# Mutating a minibinder against a Panacea domain protein

The target was an antitoxin SocA-like Panacea domain-containing protein from Rhodobacterales. Its binding site was mostly helical and bordered by loops, mixing aromatic, aliphatic and polar side chains.

Target sequence: MTNATAPTTAAAVANAFLDIQAEDHGDFPRIDQMKLYKLVYYAHAWWLAQRDQNLFEEDVHAWPWGPVVPSLYGTFMAAGRGPISGLRATELVSSGMKVSVREPDAPDQDIMTYLRSVWDIHKSFSGVQLSNATHAAGEPWAIVREQYGDLSSKPLIPNPIIQRVFKQKIETQHAIAAG

Starting binder, 73 residues: MRYELGSPAFRRLLYLAHRGEIERIALTLEGIASQYEQELAYLDEFGDDPEARRRTRREYRRALRRVRRARRR

Backbone model:
């Protein structure tokens, strides 16, 4: 983790996907917890690969059902099974001796355009299908699982590993197009 | 190489490099087994549907046996 000034937060990205879904009138699996965590992960992963910068500063961890930003689980676990309804990610805000809770500002327009692209490509998949893709050999989650043997400790997935793997996906696709 | 955010070229990259791979994995023996394993984890964490869980466990065991057979020489 080398960039302390990421352009947004995971909470803001999660809320952005919920908003983007609300604007999309198509027929697709609605966002449940698993889908939300994977959309946030993929947004971060592709951003790392292209911008050499964290999209957000929150850490990604390897959980049994794939990569998760743990702070999002703290918020969205209350949704239980099924589509998320009535829940929004929040941030703690300190003002003097008081701590309050508020929704983060939405990401700026350029980031929203990027998130809409991520949504459009992934929206037709269920959360389980997206999570399954993160478990494939060579994926960052799988690399970490091989290192740890099991995921009971819910270990960090280092951003350099995410970046390296997703850069390789870009390079592989360029080689296919050239060949 | 660096793409413009939201460009048609970036969207094409995601489609070719990622969406197709998600679809392909679902057709492999390992991908099928992994999908059932994750469905079980989801049912355990977020749901209380014993019939769905029993059915999914049976399919997982079946899928896992197919993976093991394919790996023996």

All structures, and all judgments of whether binding rose, fell or held, were computed rather than measured. Each step mutated the reference, meaning the best binder so far.

## Step 1: Arg19His/Ala26Asn

At first pass, Arg19His/Ala26Asn seemed to help predicted binding. Both positions lay in the binder's first helix. Arg19 had hydrogen-bonded to the target's Ser124 and Ile121 backbone; His19 instead packed against Ile121 and stayed beside Phe125. Ala26 had made no lasting contact, whereas Asn26 hydrogen-bonded to the target's Asn132 and Gln129 backbone. An amide can both donate and accept hydrogen bonds, which may have suited this polar patch, but neither mutation was tested alone. The pair became the reference.

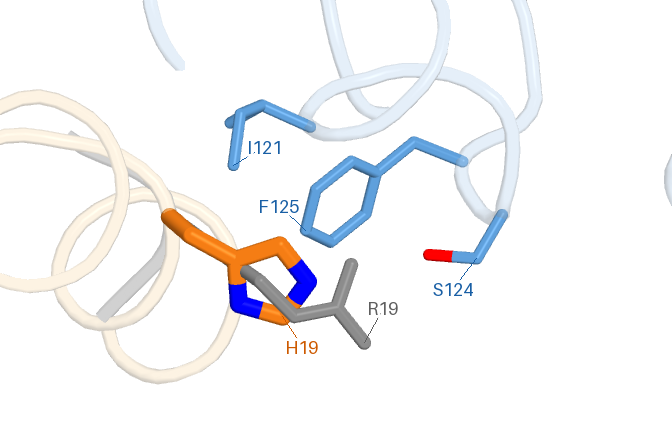
Arg19His near the target's Ile121, Ser124 and Phe125, with the old side chain gray, the new one orange and target residues blue. Here and below, any dashes link polar atoms that lie close in one sampled model; the description keeps to bonds found in a majority of the models.

## Step 2: Gly6Asp/Ile22Ala

The binder with Gly6Asp/Ile22Ala was expected to bind far less avidly than the reference, which was kept. The variant could not be placed reliably. Gly6, in the opening loop, had only grazed the target, but Ile22 had packed against the target's Phe125, Leu130 and Ala133. Shortening it plausibly left a hydrophobic cavity, though Asp6 may also have hurt.

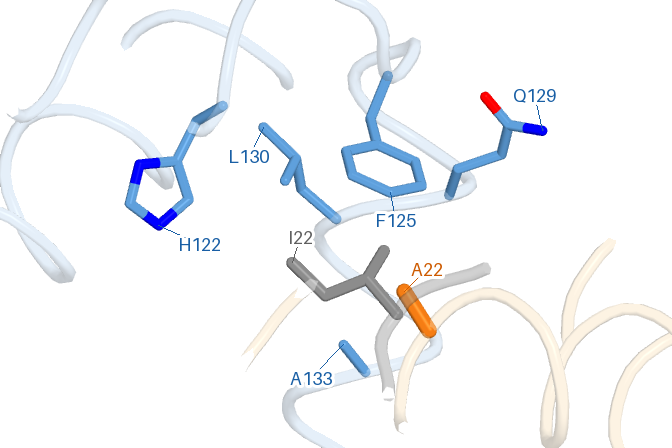
Ile22Ala with the target's His122, Phe125, Gln129, Leu130 and Ala133.

## Step 3: Leu14Ile/Glu39Met

Leu14Ile/Glu39Met had essentially no effect on predicted binding and was not adopted. Ile14 met the target's Trp46 and Ile121 just as its isomer leucine had. In the second helix, Met39 kept Glu39's contact with the target's Val128 but gave up a salt bridge to Arg81, suggesting that this charge pair was dispensable.

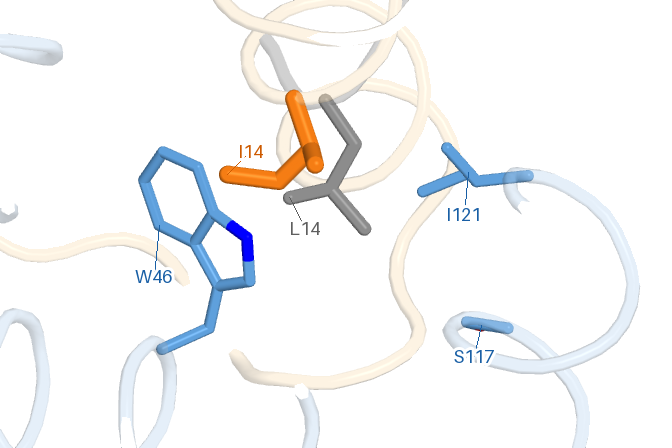
Leu14Ile with the target's Trp46, Ser117 and Ile121.

## Step 4: Phe10Val/Gln38Glu/Ala41Arg

The Phe10Val/Gln38Glu/Ala41Arg mutant looked like a large step backward in predicted binding, and was dropped without yielding a trustworthy complex. Phe10 had rested against the target's Gln50, Tyr114 and Ser117, and valine offered much less surface. Gln38 had hydrogen-bonded to the target's Ser131 and Asn132, and glutamate could not act as a donor. Arg41 added bulk and charge where alanine had brushed the target's Trp65. Any of these could have been responsible.

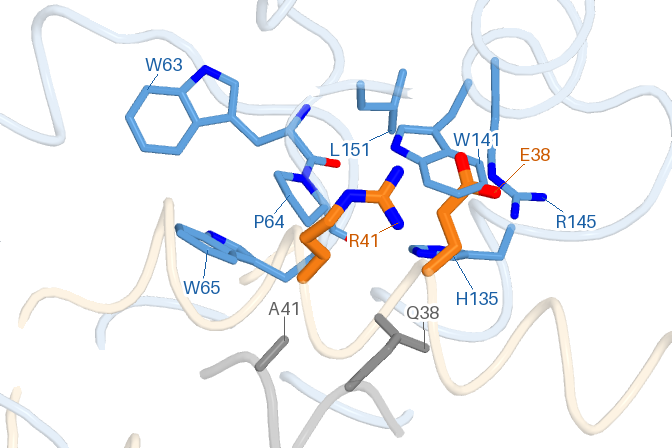
Gln38Glu and Ala41Arg, overlaid on the earlier design's pose, near the target's Trp63, Pro64, Trp65 and His135.

## Step 5: Arg11Val/Gln38Thr

All told, the Arg11Val/Gln38Thr variant was predicted to bind about as well as the reference, which remained in place. Val11 lost arginine's salt bridge to the target's Asp120 and hydrogen bond to Ser117. Thr38 exchanged hydrogen bonds with the target's Ser131 and Asn132 for one with His135, and packed against Met34 and Trp65. Either the old bonds mattered little or the new contacts compensated.

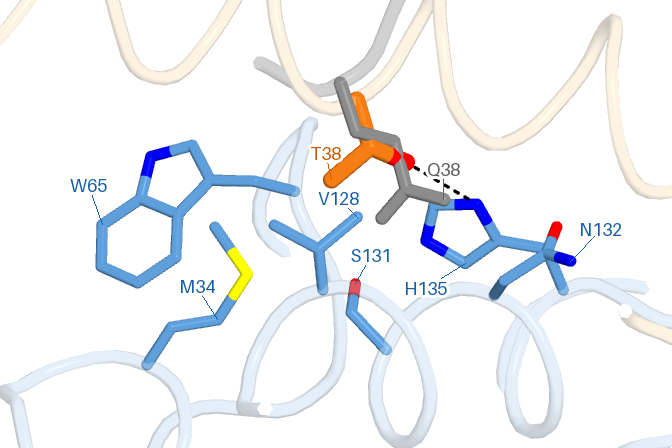
Gln38Thr with the target's Met34, Trp65, Ser131, Asn132 and His135.

## Step 6: Leu43Ala

Leu43Ala seemed neutral for predicted binding and was not kept. Leucine in the second helix had leaned on the target's Arg81, which alanine scarcely reached. That contact had apparently contributed little.

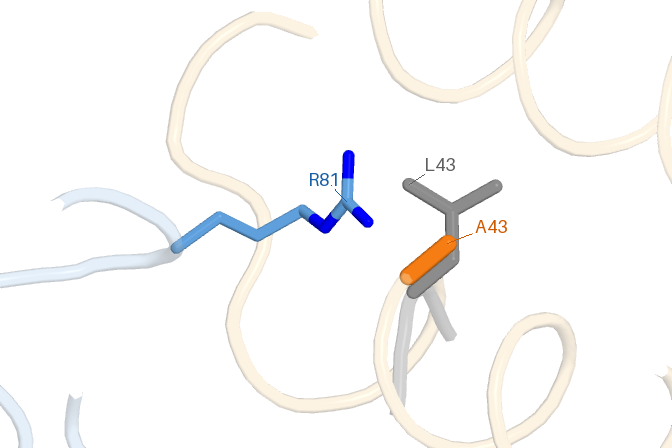
Leu43Ala beside the target's Arg81.

## Step 7: Leu13Trp/Gly31Arg

With Leu13Trp/Gly31Arg, the binder was expected to hold the target far less tightly, so the reference stood. No dependable pose emerged. Leu13 had packed against the target's Ile170 and Gln173, while Gly31 had made a backbone hydrogen bond to the target's Asn132. Both replacements added bulk, and arginine may have been especially hard to fit where the binder's backbone approached so closely.

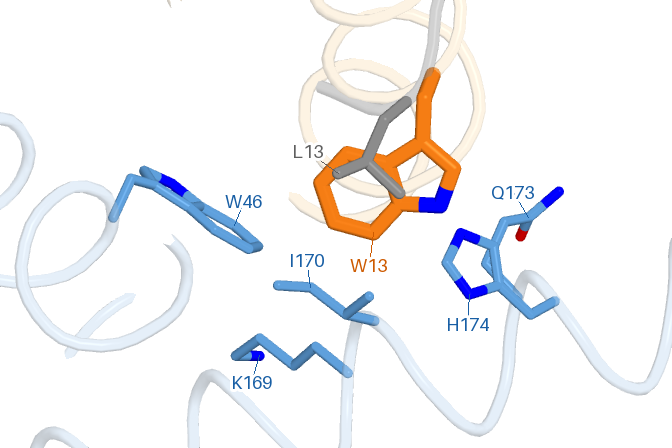
Leu13Trp with the target's Trp46, Lys169, Ile170, Gln173 and His174.

## Step 8: Phe10Tyr

Phe10Tyr weakened predicted binding and was rejected. The new ring still touched the target's Gln50 but lost Tyr114 and Ser117, and the binder's Arg11 lost its hydrogen bond to that serine. Tyrosine adds only a hydroxyl, which probably lacked room or a suitable partner here.

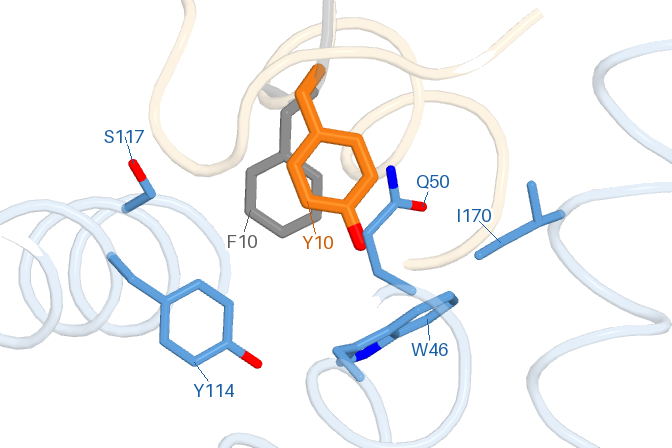
Phe10Tyr with the target's Trp46, Gln50, Tyr114, Ser117 and Ile170.

## Step 9: Arg2Lys/Arg11Glu/His19Asn

The Arg2Lys/Arg11Glu/His19Asn mutant looked like a major setback in the predictions and was discarded, its placement uncertain. Lys2 preserved a positive charge near the target's Arg51, and Asn19 removed the ring that had packed against the target's Ile121 and Phe125. Glu11 would have put a negative charge by the target's Asp120. Since valine had been tolerated at 11, repulsion was a likelier explanation than the missing salt bridge, though neither was isolated.

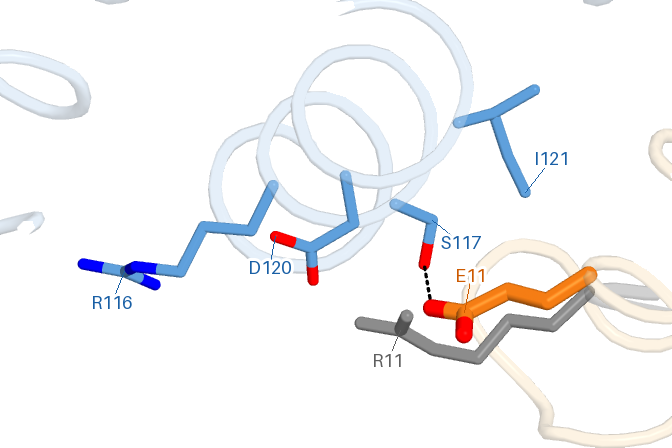
Arg11Glu with the target's Arg116, Ser117, Asp120 and Ile121.

## Step 10: Leu13Trp/Tyr42Met

Overall, the Leu13Trp/Tyr42Met variant was predicted to bind more strongly and became the reference. Trp13 gave up leucine's contact with the target's Ile170, but hydrogen-bonded to Gln173 and packed against Ala177. Flexible Met42 kept the target's Met34 as a neighbor and exchanged Arg81 for Trp65.

The whole pose shifted too, bringing the binder's Leu5 onto the target's His174 and its Phe10 onto Ile170, so neither mutation could take sole credit. Tryptophan's fit here cast further suspicion on Gly31Arg in step 7.

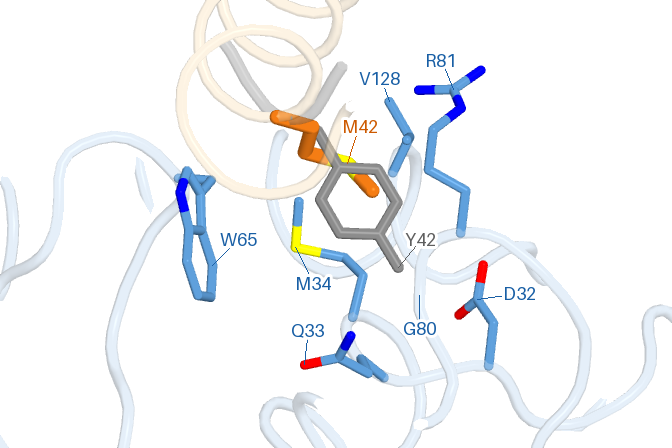
Tyr42Met with the target's Gln33, Met34, Trp65 and Arg81.

## Step 11: Tyr15Trp

Tyr15Trp appeared to leave predicted binding unchanged, and the reference was retained. Both first-helix rings packed against the target's Trp46 and Ile121. Tryptophan also reached Val118 but lost tyrosine's hydrogen bond to Gln50, while the binder's His18 regained one to the target's Trp46. These changes may have cancelled out.

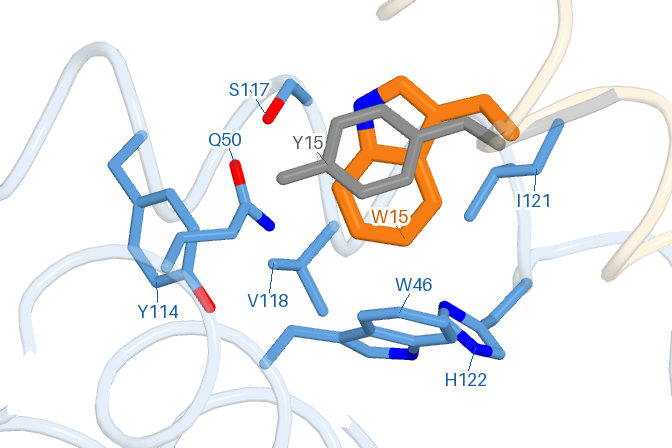
Tyr15Trp with the target's Trp46, Gln50, Val118 and Ile121.

## Step 12: Arg11Val/Asn26Gly/Gln35Asn

The binder with Arg11Val/Asn26Gly/Gln35Asn was expected to bind much less avidly and was set aside, with no credible complex to inspect. Arg11 by now only skimmed the target's Gln50, and valine had been tolerated earlier, making the other mutations likelier causes. Gly26 removed the side chain bonded to the target's Gln129 and Asn132 and may have loosened the helix. Asn35 shortened a side chain that had rested on the target's Val128.

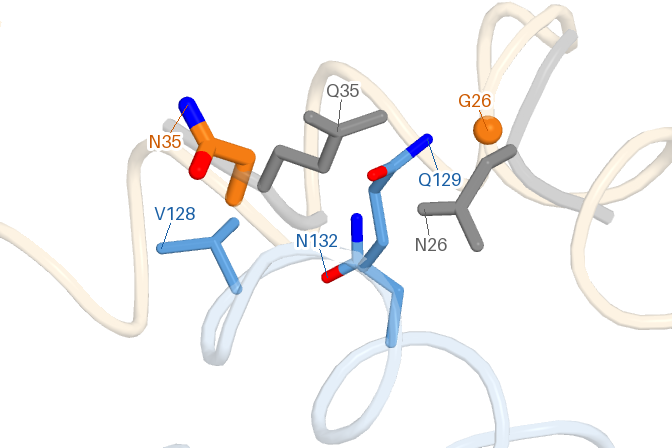
Gln35Asn and Asn26Gly with the target's Val128, Gln129 and Asn132.

## Step 13: Leu43Phe

Leu43Phe improved predicted binding and joined the reference. Both side chains packed against the target's Arg81, so the contacts alone did not explain the gain. An aromatic ring can interact favorably with arginine's flat, charged end, a possibility consistent with leucine and alanine having performed alike.

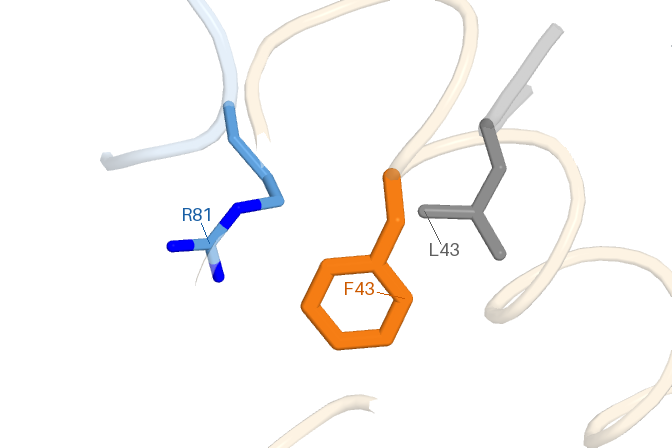
Leu43Phe beside the target's Arg81.

## Step 14: Leu5Ser/Phe10Ile/Asp49Glu

The Leu5Ser/Phe10Ile/Asp49Glu mutant looked far worse in predicted binding and was not carried forward. Its pose could not be established. Leu5 had touched the target's His174, and Phe10 had packed against Ile170, Gln173 and His174, so shrinking both may have undermined that patch. Glu49 kept the charge of a loop aspartate that had paired with the target's Arg81, but its extra length could also have mattered.

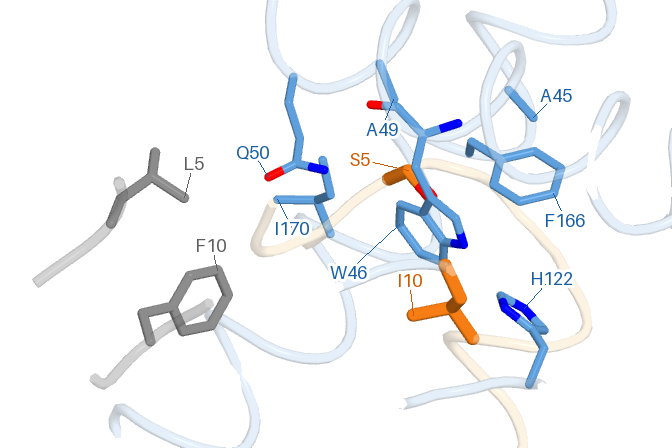
Phe10Ile and Leu5Ser, overlaid on the earlier design's pose, near the target's Trp46, Gln50, Phe166 and Ile170.

## Step 15: Leu5Pro

On balance, the Leu5Pro variant was predicted to bind no differently, leaving the reference as it was. Proline preserved leucine's packing against the target's His174, and the loop apparently accommodated its restricted backbone. Farther away, the binder's His19 traded contacts with the target's Ile121 and Ser124 for a hydrogen bond to the Ile121 backbone.

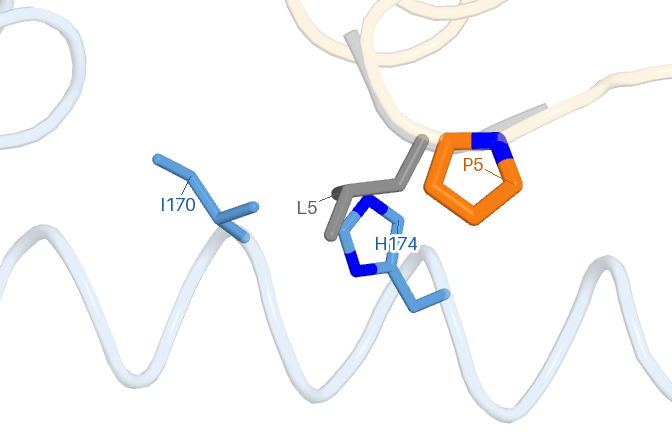
Leu5Pro with the target's Ile170 and His174.

## Step 16: Leu5Pro/Tyr15Trp/Ala41Ile

Leu5Pro/Tyr15Trp/Ala41Ile seemed to help predicted binding, and all three mutations were kept. Pro5 again touched the target's His174, and Trp15 again met Trp46, Val118 and Ile121. Ile41 packed against the target's Trp65, where alanine had lacked steady contact. Because the first two mutations had been neutral separately, this new hydrophobic contact was the likeliest source of the gain, although a combined effect remained possible.

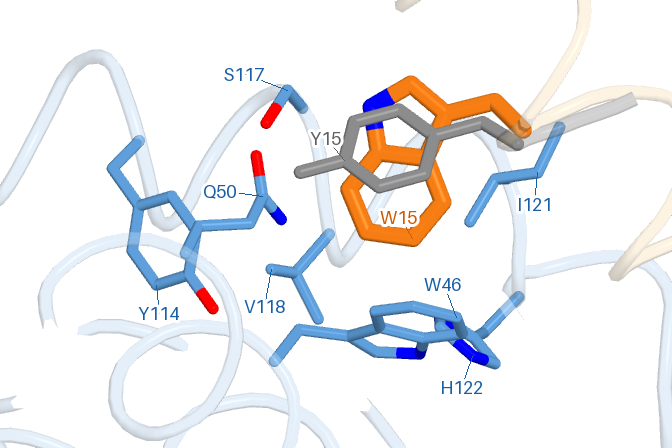
Tyr15Trp with the target's Trp46, Gln50, Val118 and Ile121.

## The best design and what the target wants

The best design carried Leu5Pro/Leu13Trp/Tyr15Trp/Arg19His/Ala26Asn/Ala41Ile/Tyr42Met/Leu43Phe. It was predicted to bind far better than the starting binder, through a confidently modelled interface.

Final sequence: MRYEPGSPAFRRWLWLAHHGEIERINLTLEGIASQYEQELIMFDEFGDDPEARRRTRREYRRALRRVRRARRR

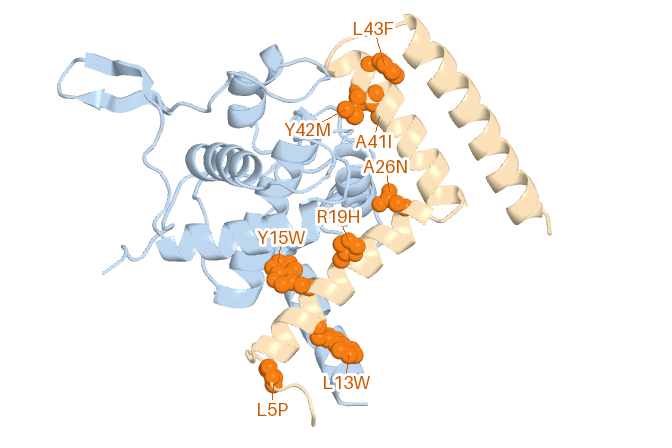
The final complex, with the target pale blue, the binder pale orange and side chains that differ from the start shown as orange spheres.

Along the binder's first helix, the predictions favored large nonpolar surfaces: Phe10 and Trp13 near the target's Gln173, an aliphatic residue at 14 and an aromatic at 15 against Trp46, and Ile22 against Phe125, Leu130 and Ala133. The binder's His18, never varied, hydrogen-bonded to the target's Trp46 and His122, while its His19 lay against Ile121 and Phe125.

Around the target's Asn132, the favored designs offered hydrogen bonds from Asn26, Ser34 and the Gly31 backbone, with neutral, polar Gln38 nearby. Farther along the second helix, they placed hydrophobic Ile41 on the target's Trp65, Met42 on Met34 and aromatic Phe43 on Arg81, with the unvaried Phe46 spanning all three.

The clearest thing to avoid was tyrosine at binder position 10. The predictions also disfavored shrinking positions 10, 22, 26 or 35, placing arginine at 31 or 41, and placing glutamate at 11 or 38, although those warnings all came from combined mutations.